Student: The target is the bifunctional ligase/repressor BirA from Bacillota: MENEFLKYLKDYHTGKEKAASSAYLQNKLSISSRTIRKIVNQLRNDGIPICSDENGYYYAEDTDEVLNSIYQMTSRIREIARAKNGLVKSLKRFPDNSGQLILQIDGGEEKR

The starting design is a 77-residue minibinder: MTLKEQLTEDVKEAMEWAREVGFDTSSPEYRGAEAIVELVERGSGLPLPVLLDRLLVAAVRLGDAVSAHVLEERAAQ

In silico complex, binder last:
């Protein structure tokens, strides 16, 4: 299935302007959106230049298309990292001692 | 803000957080963050893809090291 997906995308959907929507690929190849995401993830992990945008999936035509996908991925990693750090910072809102937490719930200050 | 500007701010924010929680500012993670911010502000000449990757790596590495420090100190209490 991965090889079939790759060959199809490379043969018919090379370049951003030829992006194929998830719905189109689901129907054309008789696979689910989840299967498409799994295949795309695996192909990218293998260094295959599968790009995506609001119009769907395509095989990269040039370096700039790959770089734009790298930048999108960079931004997503940034967002996840910021959220994880924020959760770590939020621990200061909870005392290490569960007894103190109970008192705060009882009407004391809570991140208020 | 551009991605470059966002990532630069993330590195600076991680450096500020490190100082706030007493993280070792002589560590490789902190020193690396200082170096890349300095390069950006000086006008490094690095190709943009390289610069963005180095900024991301610096922000993530320092943030992770500071996070580990916070978690370790909390567990030791």

How does it sit?

Tutor: Every structure and binding outcome here is predicted rather than measured. Binder helices 1 and 3 lie against a largely helical surface. At one end, L3, P49 and L52 gather around target Y71. In the middle, binder L56 meets target T74, I77 and R78, while binder D10, E13 and D64 pair with positive side chains. Farther along, binder W17 and V70 cover target V88.

Student: The start is our baseline, and any variant that improves on the baseline takes its place. Binder L3 rests against target Y71, T74 and S75. Does the L3D variant retain less affinity?

Tutor: Yes, it is predicted to retain less. No reliable pose emerges, probably because a short, charged aspartate cannot supply leucine's nonpolar packing.

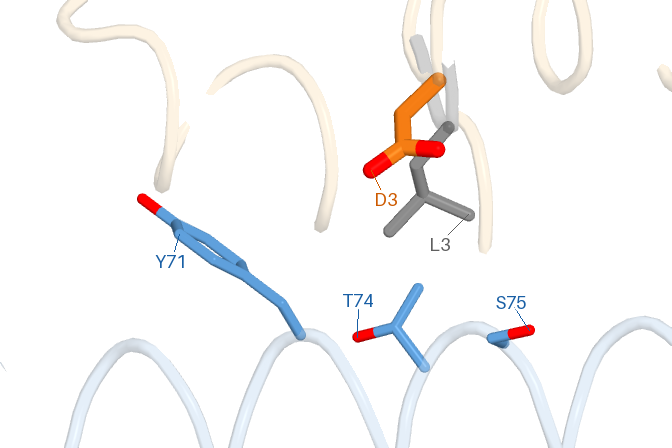
L3D beside target Y71, T74 and S75, with the old side chain gray, the new one orange and target residues blue. Throughout, dashed lines are the polar contacts of just the one model drawn; some don't hold up in repeat predictions, and the text doesn't count them.

Student: Binder D64 forms a salt bridge with target K84. Is D64T a tighter or a looser binder?

Tutor: Looser, in the prediction, and its placement is uncertain. Neutral threonine cannot keep the salt bridge, which may explain the loss.

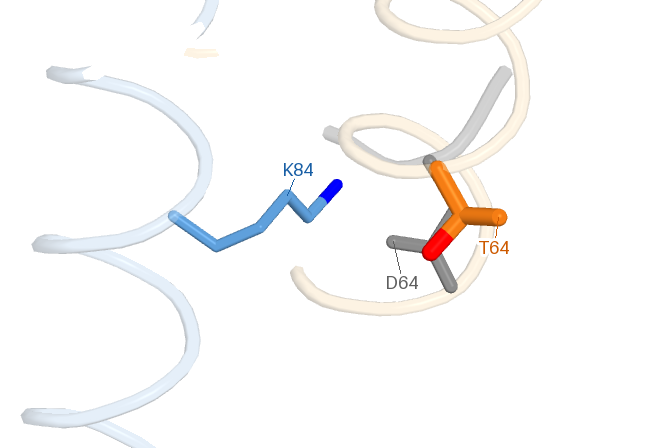
D64T beside target K84.

Student: K4, in binder helix 1, has no steady target contact. With K4E, would the binder hold on more firmly?

Tutor: Yes, it is expected to, and K4E joins the baseline. E4 makes no lasting contact either, and binder P49 loses its contact with target Y71. The contacts don't explain the gain, though extra negative charge may suit this positive surface.

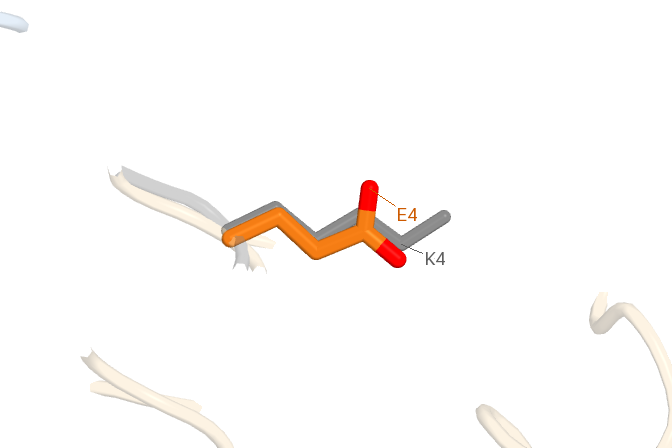
K4E, with no target residue close enough to draw.

Student: Binder Q6 touches target R78, E13 pairs with target R82, and L56 lies against target T74, I77 and R78. Do Q6W, E13D and L56W together compromise binding?

Tutor: Yes, predicted binding suffers badly, with no dependable pose. The tryptophans may crowd the interface and aspartate may fall short of target R82, but their effects can't be separated.

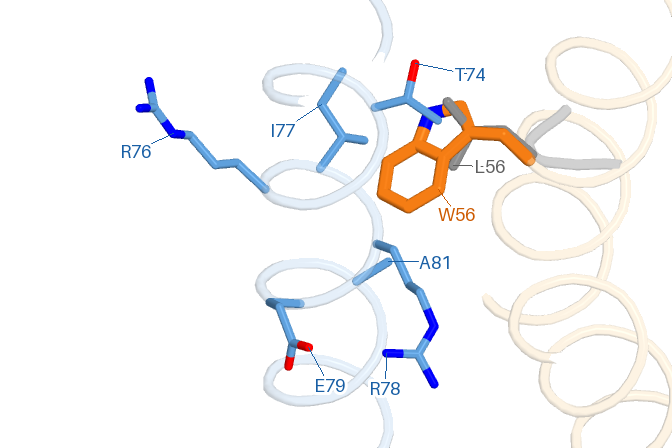
L56W laid onto the earlier pose, among target T74, R76, I77, R78, E79 and A81.

Student: Q6E and L56N alter two of those same contacts, while R61A replaces a binder residue with no steady target partner. Does this combination retain less affinity?

Tutor: Yes, far less is predicted, and the binder cannot be placed confidently. Putting polar asparagine at a nonpolar packing position is one plausible cause.

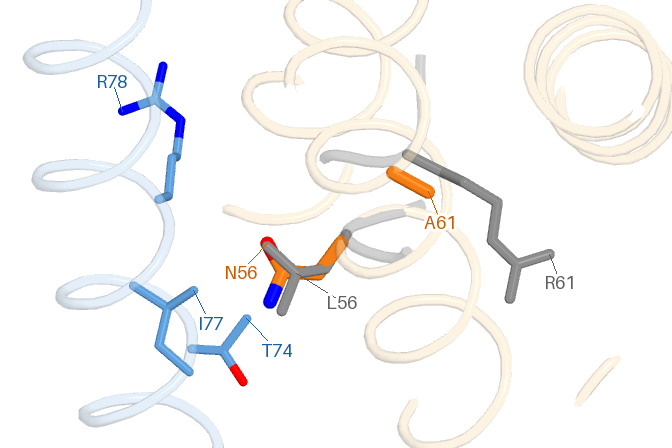
L56N and R61A, with target T74, I77 and R78.

Student: P49, in binder helix 3, now rests on target L67. Is P49I tighter or looser?

Tutor: It is modelled as looser, although isoleucine reaches target L67, I70 and Y71. The wider contact doesn't explain that; perhaps proline's rigid ring helps shape the beginning of the helix.

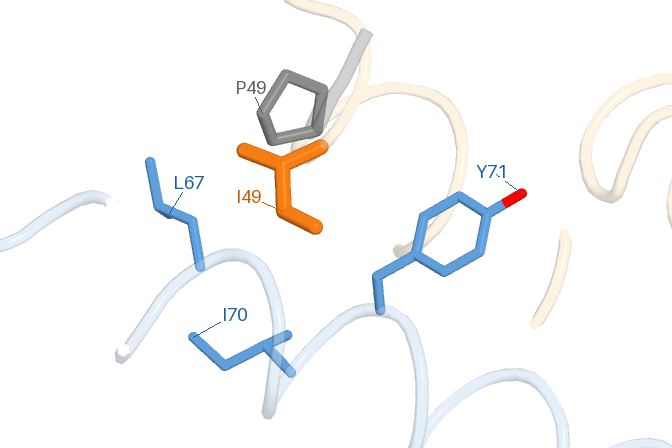
P49I beside target L67, I70 and Y71.

Student: Binder L7 leans on target R78. Would L7V hold on more firmly?

Tutor: No, less firmly, by prediction. Valine only grazes target R78, suggesting that leucine's extra reach matters.

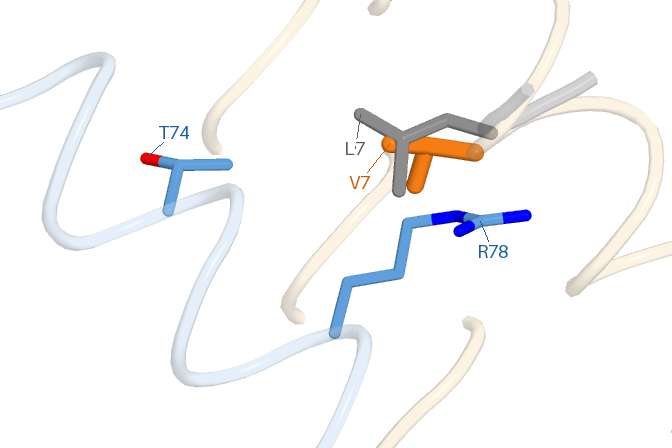
L7V beside target T74 and R78.

Student: Binder Q6 lies against target R78, while binder E4 and V11 lack steady target contacts. Do E4K, Q6E and V11I compromise binding?

Tutor: Yes, computed binding weakens, even though E6 keeps the packing and adds a salt bridge to target R78. Undoing K4E probably contributes, but the other replacements may too.

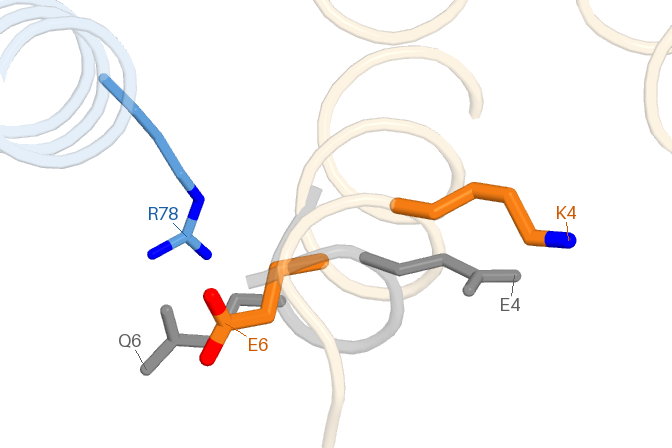
Q6E and E4K, with target R78.

Student: Binder D10 sits against target R78 and R82, forming salt bridges with both. Does D10L retain less affinity?

Tutor: Yes, its predicted affinity is far lower, and no convincing pose appears. Leucine presumably leaves both arginines without a central negative partner.

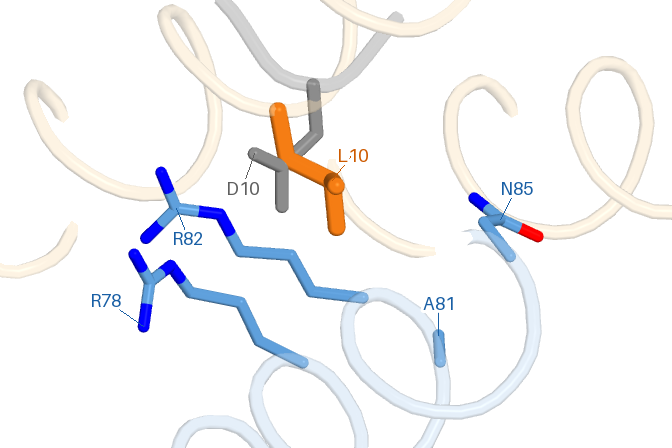
D10L among target R78, A81, R82 and N85.

Student: L48, in binder helix 3, makes no consistent target contact. Is L48E tighter or looser?

Tutor: Tighter, as modelled, so the baseline gains L48E. Glutamate just brushes target Y71, too little to explain the gain. Added negative charge may again help.

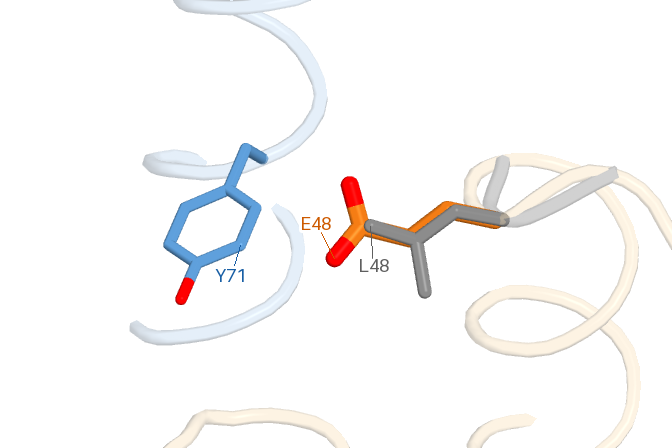
L48E beside target Y71.

Student: Binder M1 is in a loop, A14 in helix 1 and A33 in helix 2, none steadily touching the target. Would M1Q, A14N and A33G give a firmer hold?

Tutor: Yes, a firmer hold is predicted, and all three enter the baseline. N14 lightly touches target N85, while Q1 and G33 have no steady partner. That polar contact might help, but no single replacement can take the credit.

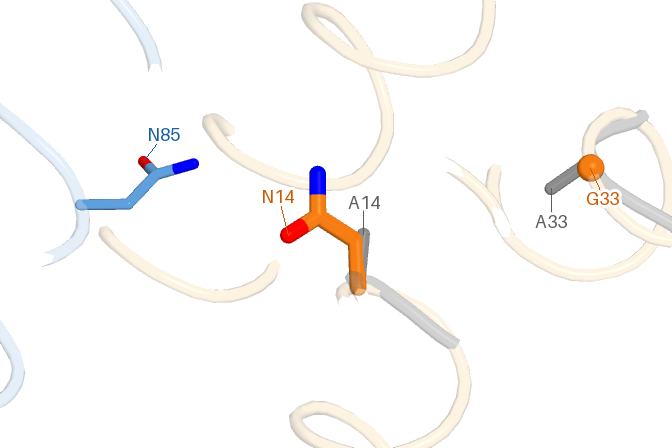
A14N and A33G with target N85, the old binder laid onto the new pose.

Student: Binder L52 nestles against target Y71. Does L52W compromise binding?

Tutor: Yes, severely, in the prediction. Tryptophan still meets target Y71, so the contacts leave the loss unexplained. Its larger ring may fit poorly here.

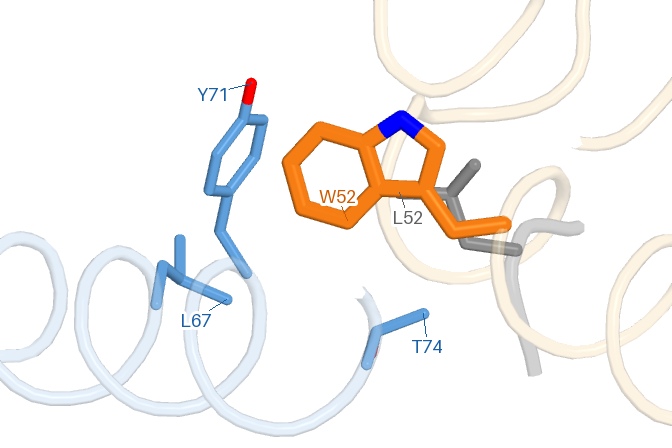
L52W beside target L67, Y71 and T74.

Student: Binder L3 covers target Y71, T74 and S75, now with a backbone hydrogen bond to that tyrosine. Binder L56 meets target T74, I77 and R78, and binder A76 has no regular partner. Does combining L3G, L56F and A76I leave less affinity?

Tutor: Yes, far less is expected. G3 and I76 make no steady contact, and F56 keeps only target T74 and I77. Packing also disappears between binder L7 and target R78, and between binder D10 and target R82. Together the replacements may unseat helix 1.

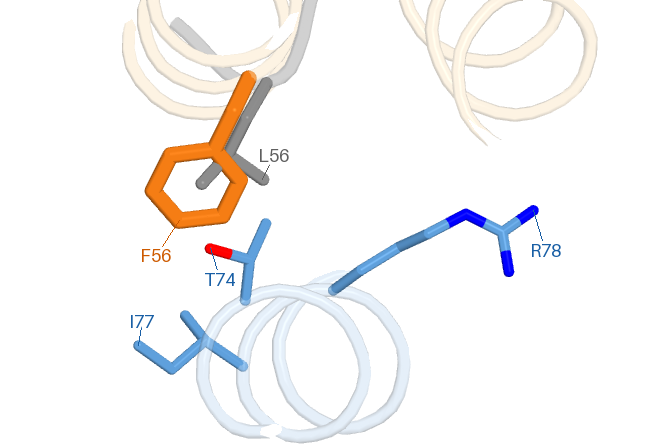
L56F beside target T74, I77 and R78.

Student: Returning to binder L7, against target R78, is L7D tighter or looser?

Tutor: Much looser, as computed, with no trustworthy pose. An acid near arginine need not help: as with valine, the shorter side chain probably misses the packing along arginine's nonpolar stem.

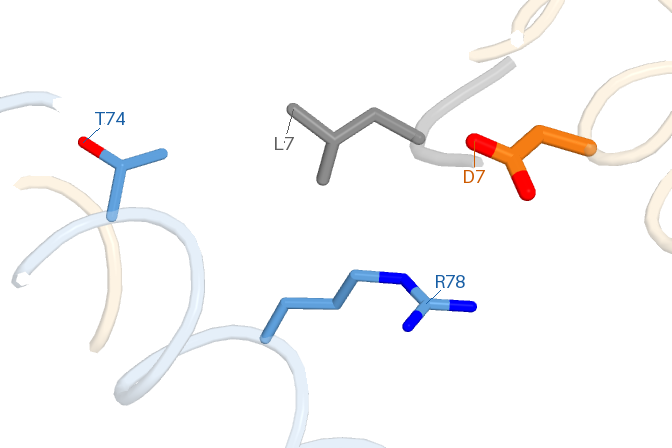
L7D laid onto the earlier pose, beside target T74 and R78.

Student: And binder L3, on target Y71, T74 and S75? Would L3N hold more firmly?

Tutor: No, its predicted hold is weaker. Asparagine merely skims target Y71. Since neutral asparagine and charged aspartate both lose ground, missing nonpolar packing is the likely common cause.

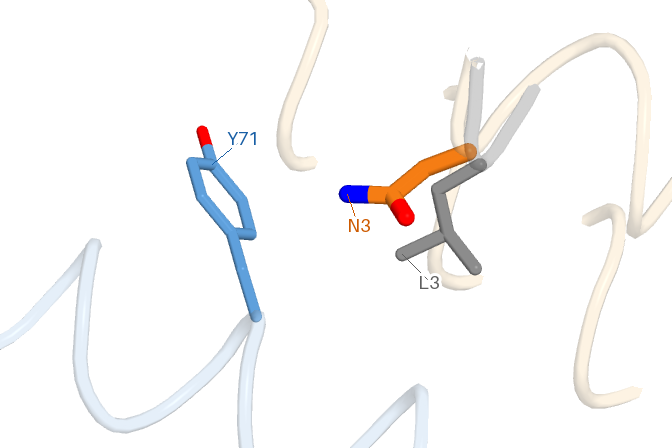
L3N beside target Y71, the old binder laid onto the new pose.

Student: Binder G63 makes only glancing contact with target K84 and N85. Does G63Y compromise binding?

Tutor: Yes, the predicted loss is large, and the pose is unresolved. Glycine may allow a close approach that leaves no room for a tyrosine ring.

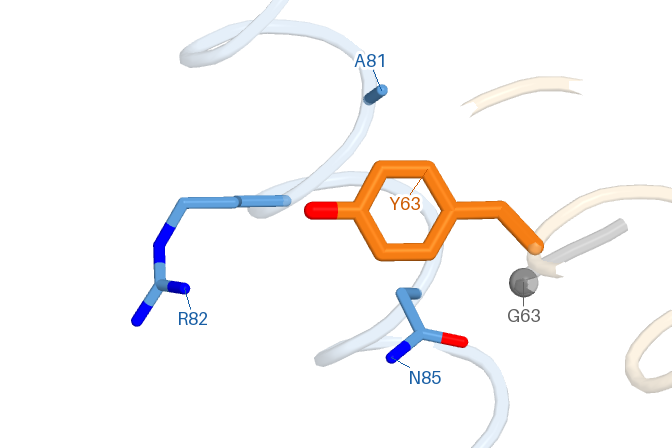
G63Y beside target A81, R82 and N85.

Student: Binder D10 pairs with target R78 and R82, and binder L52 touches target Y71. Binder R74 rests on target L91 and hydrogen-bonds to the target backbone at L91 and F94. Does a variant with D10E, L52H and R74E retain less affinity?

Tutor: Yes, far less by prediction, with no secure placement. Glutamate cannot donate arginine's hydrogen bonds, though the longer acid at 10 or the polar ring at 52 could also be responsible.

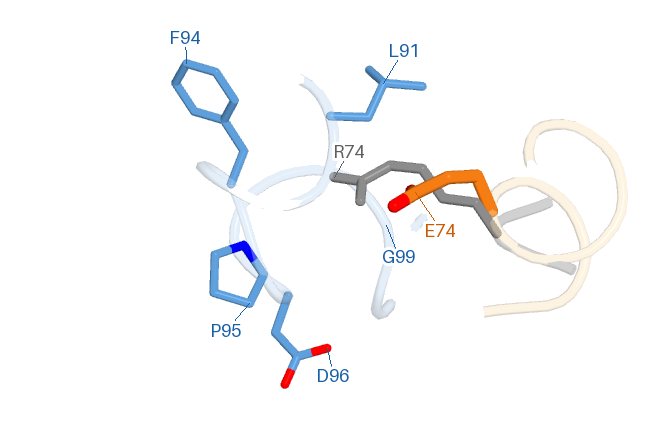
R74E beside target L91, F94, P95, D96 and G99.

Student: Binder D10 bridges those arginines, N14 grazes target N85, and W17 spreads over target N85, V88 and K89. Is the combination of D10G, N14T and W17F tighter or looser?

Tutor: Far looser, as modelled, and without a reliable pose. Glycine removes the charge and may weaken the helix, while phenylalanine offers less surface. Each replacement's share is unknown.

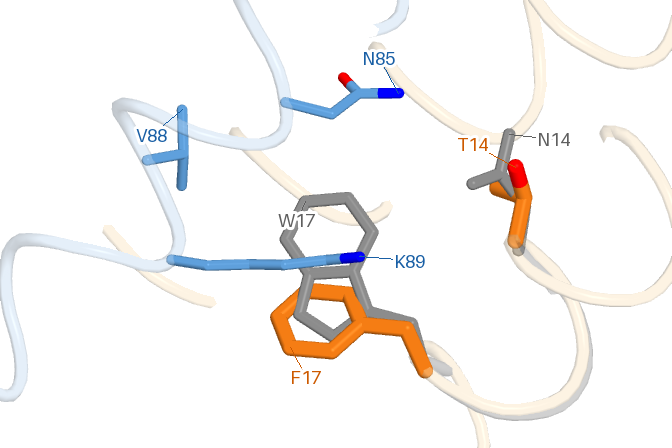
W17F and N14T laid onto the earlier pose, beside target N85, V88 and K89.

Student: Which design ranks best overall?

Tutor: The baseline carrying M1Q, K4E, A14N, A33G and L48E. It is predicted to bind far better than the start, with a confidently modelled interface: QTLEEQLTEDVKENMEWAREVGFDTSSPEYRGGEAIVELVERGSGLPEPVLLDRLLVAAVRLGDAVSAHVLEERAAQ

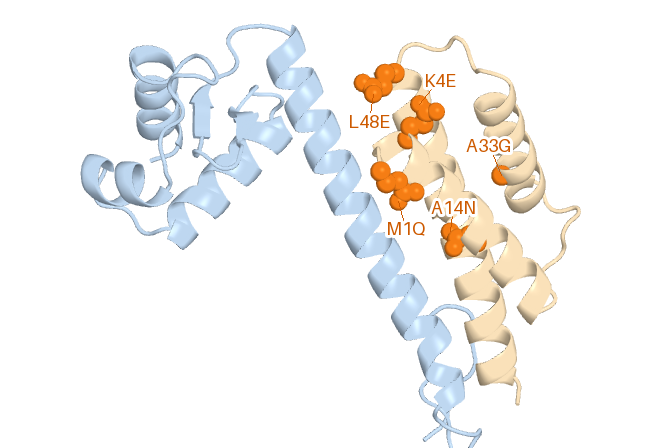
The final complex, with the target pale blue, the binder pale orange and side chains that differ from the start as orange spheres.

Student: What does this target want from a binder?

Tutor: The predictions favor leucines at binder positions 3 and 52 around target Y71, and at 7 against target R78. They favor acids facing the positive residues, especially binder D10 at target R78 and R82, and binder D64 at target K84. Binder P49 and G63 are worth keeping, and glutamates at 4 and 48 help from outside the main contacts.

The binder's acidic E13, nonpolar L56, aromatic W17 and hydrogen-bonding R74 also carry the modelled interface, though they are only replaced in combinations. The predictions argue against shortening the leucines at 3 and 7 or making them polar, removing the charge at 10 or 64, and putting large rings at 52 or 63.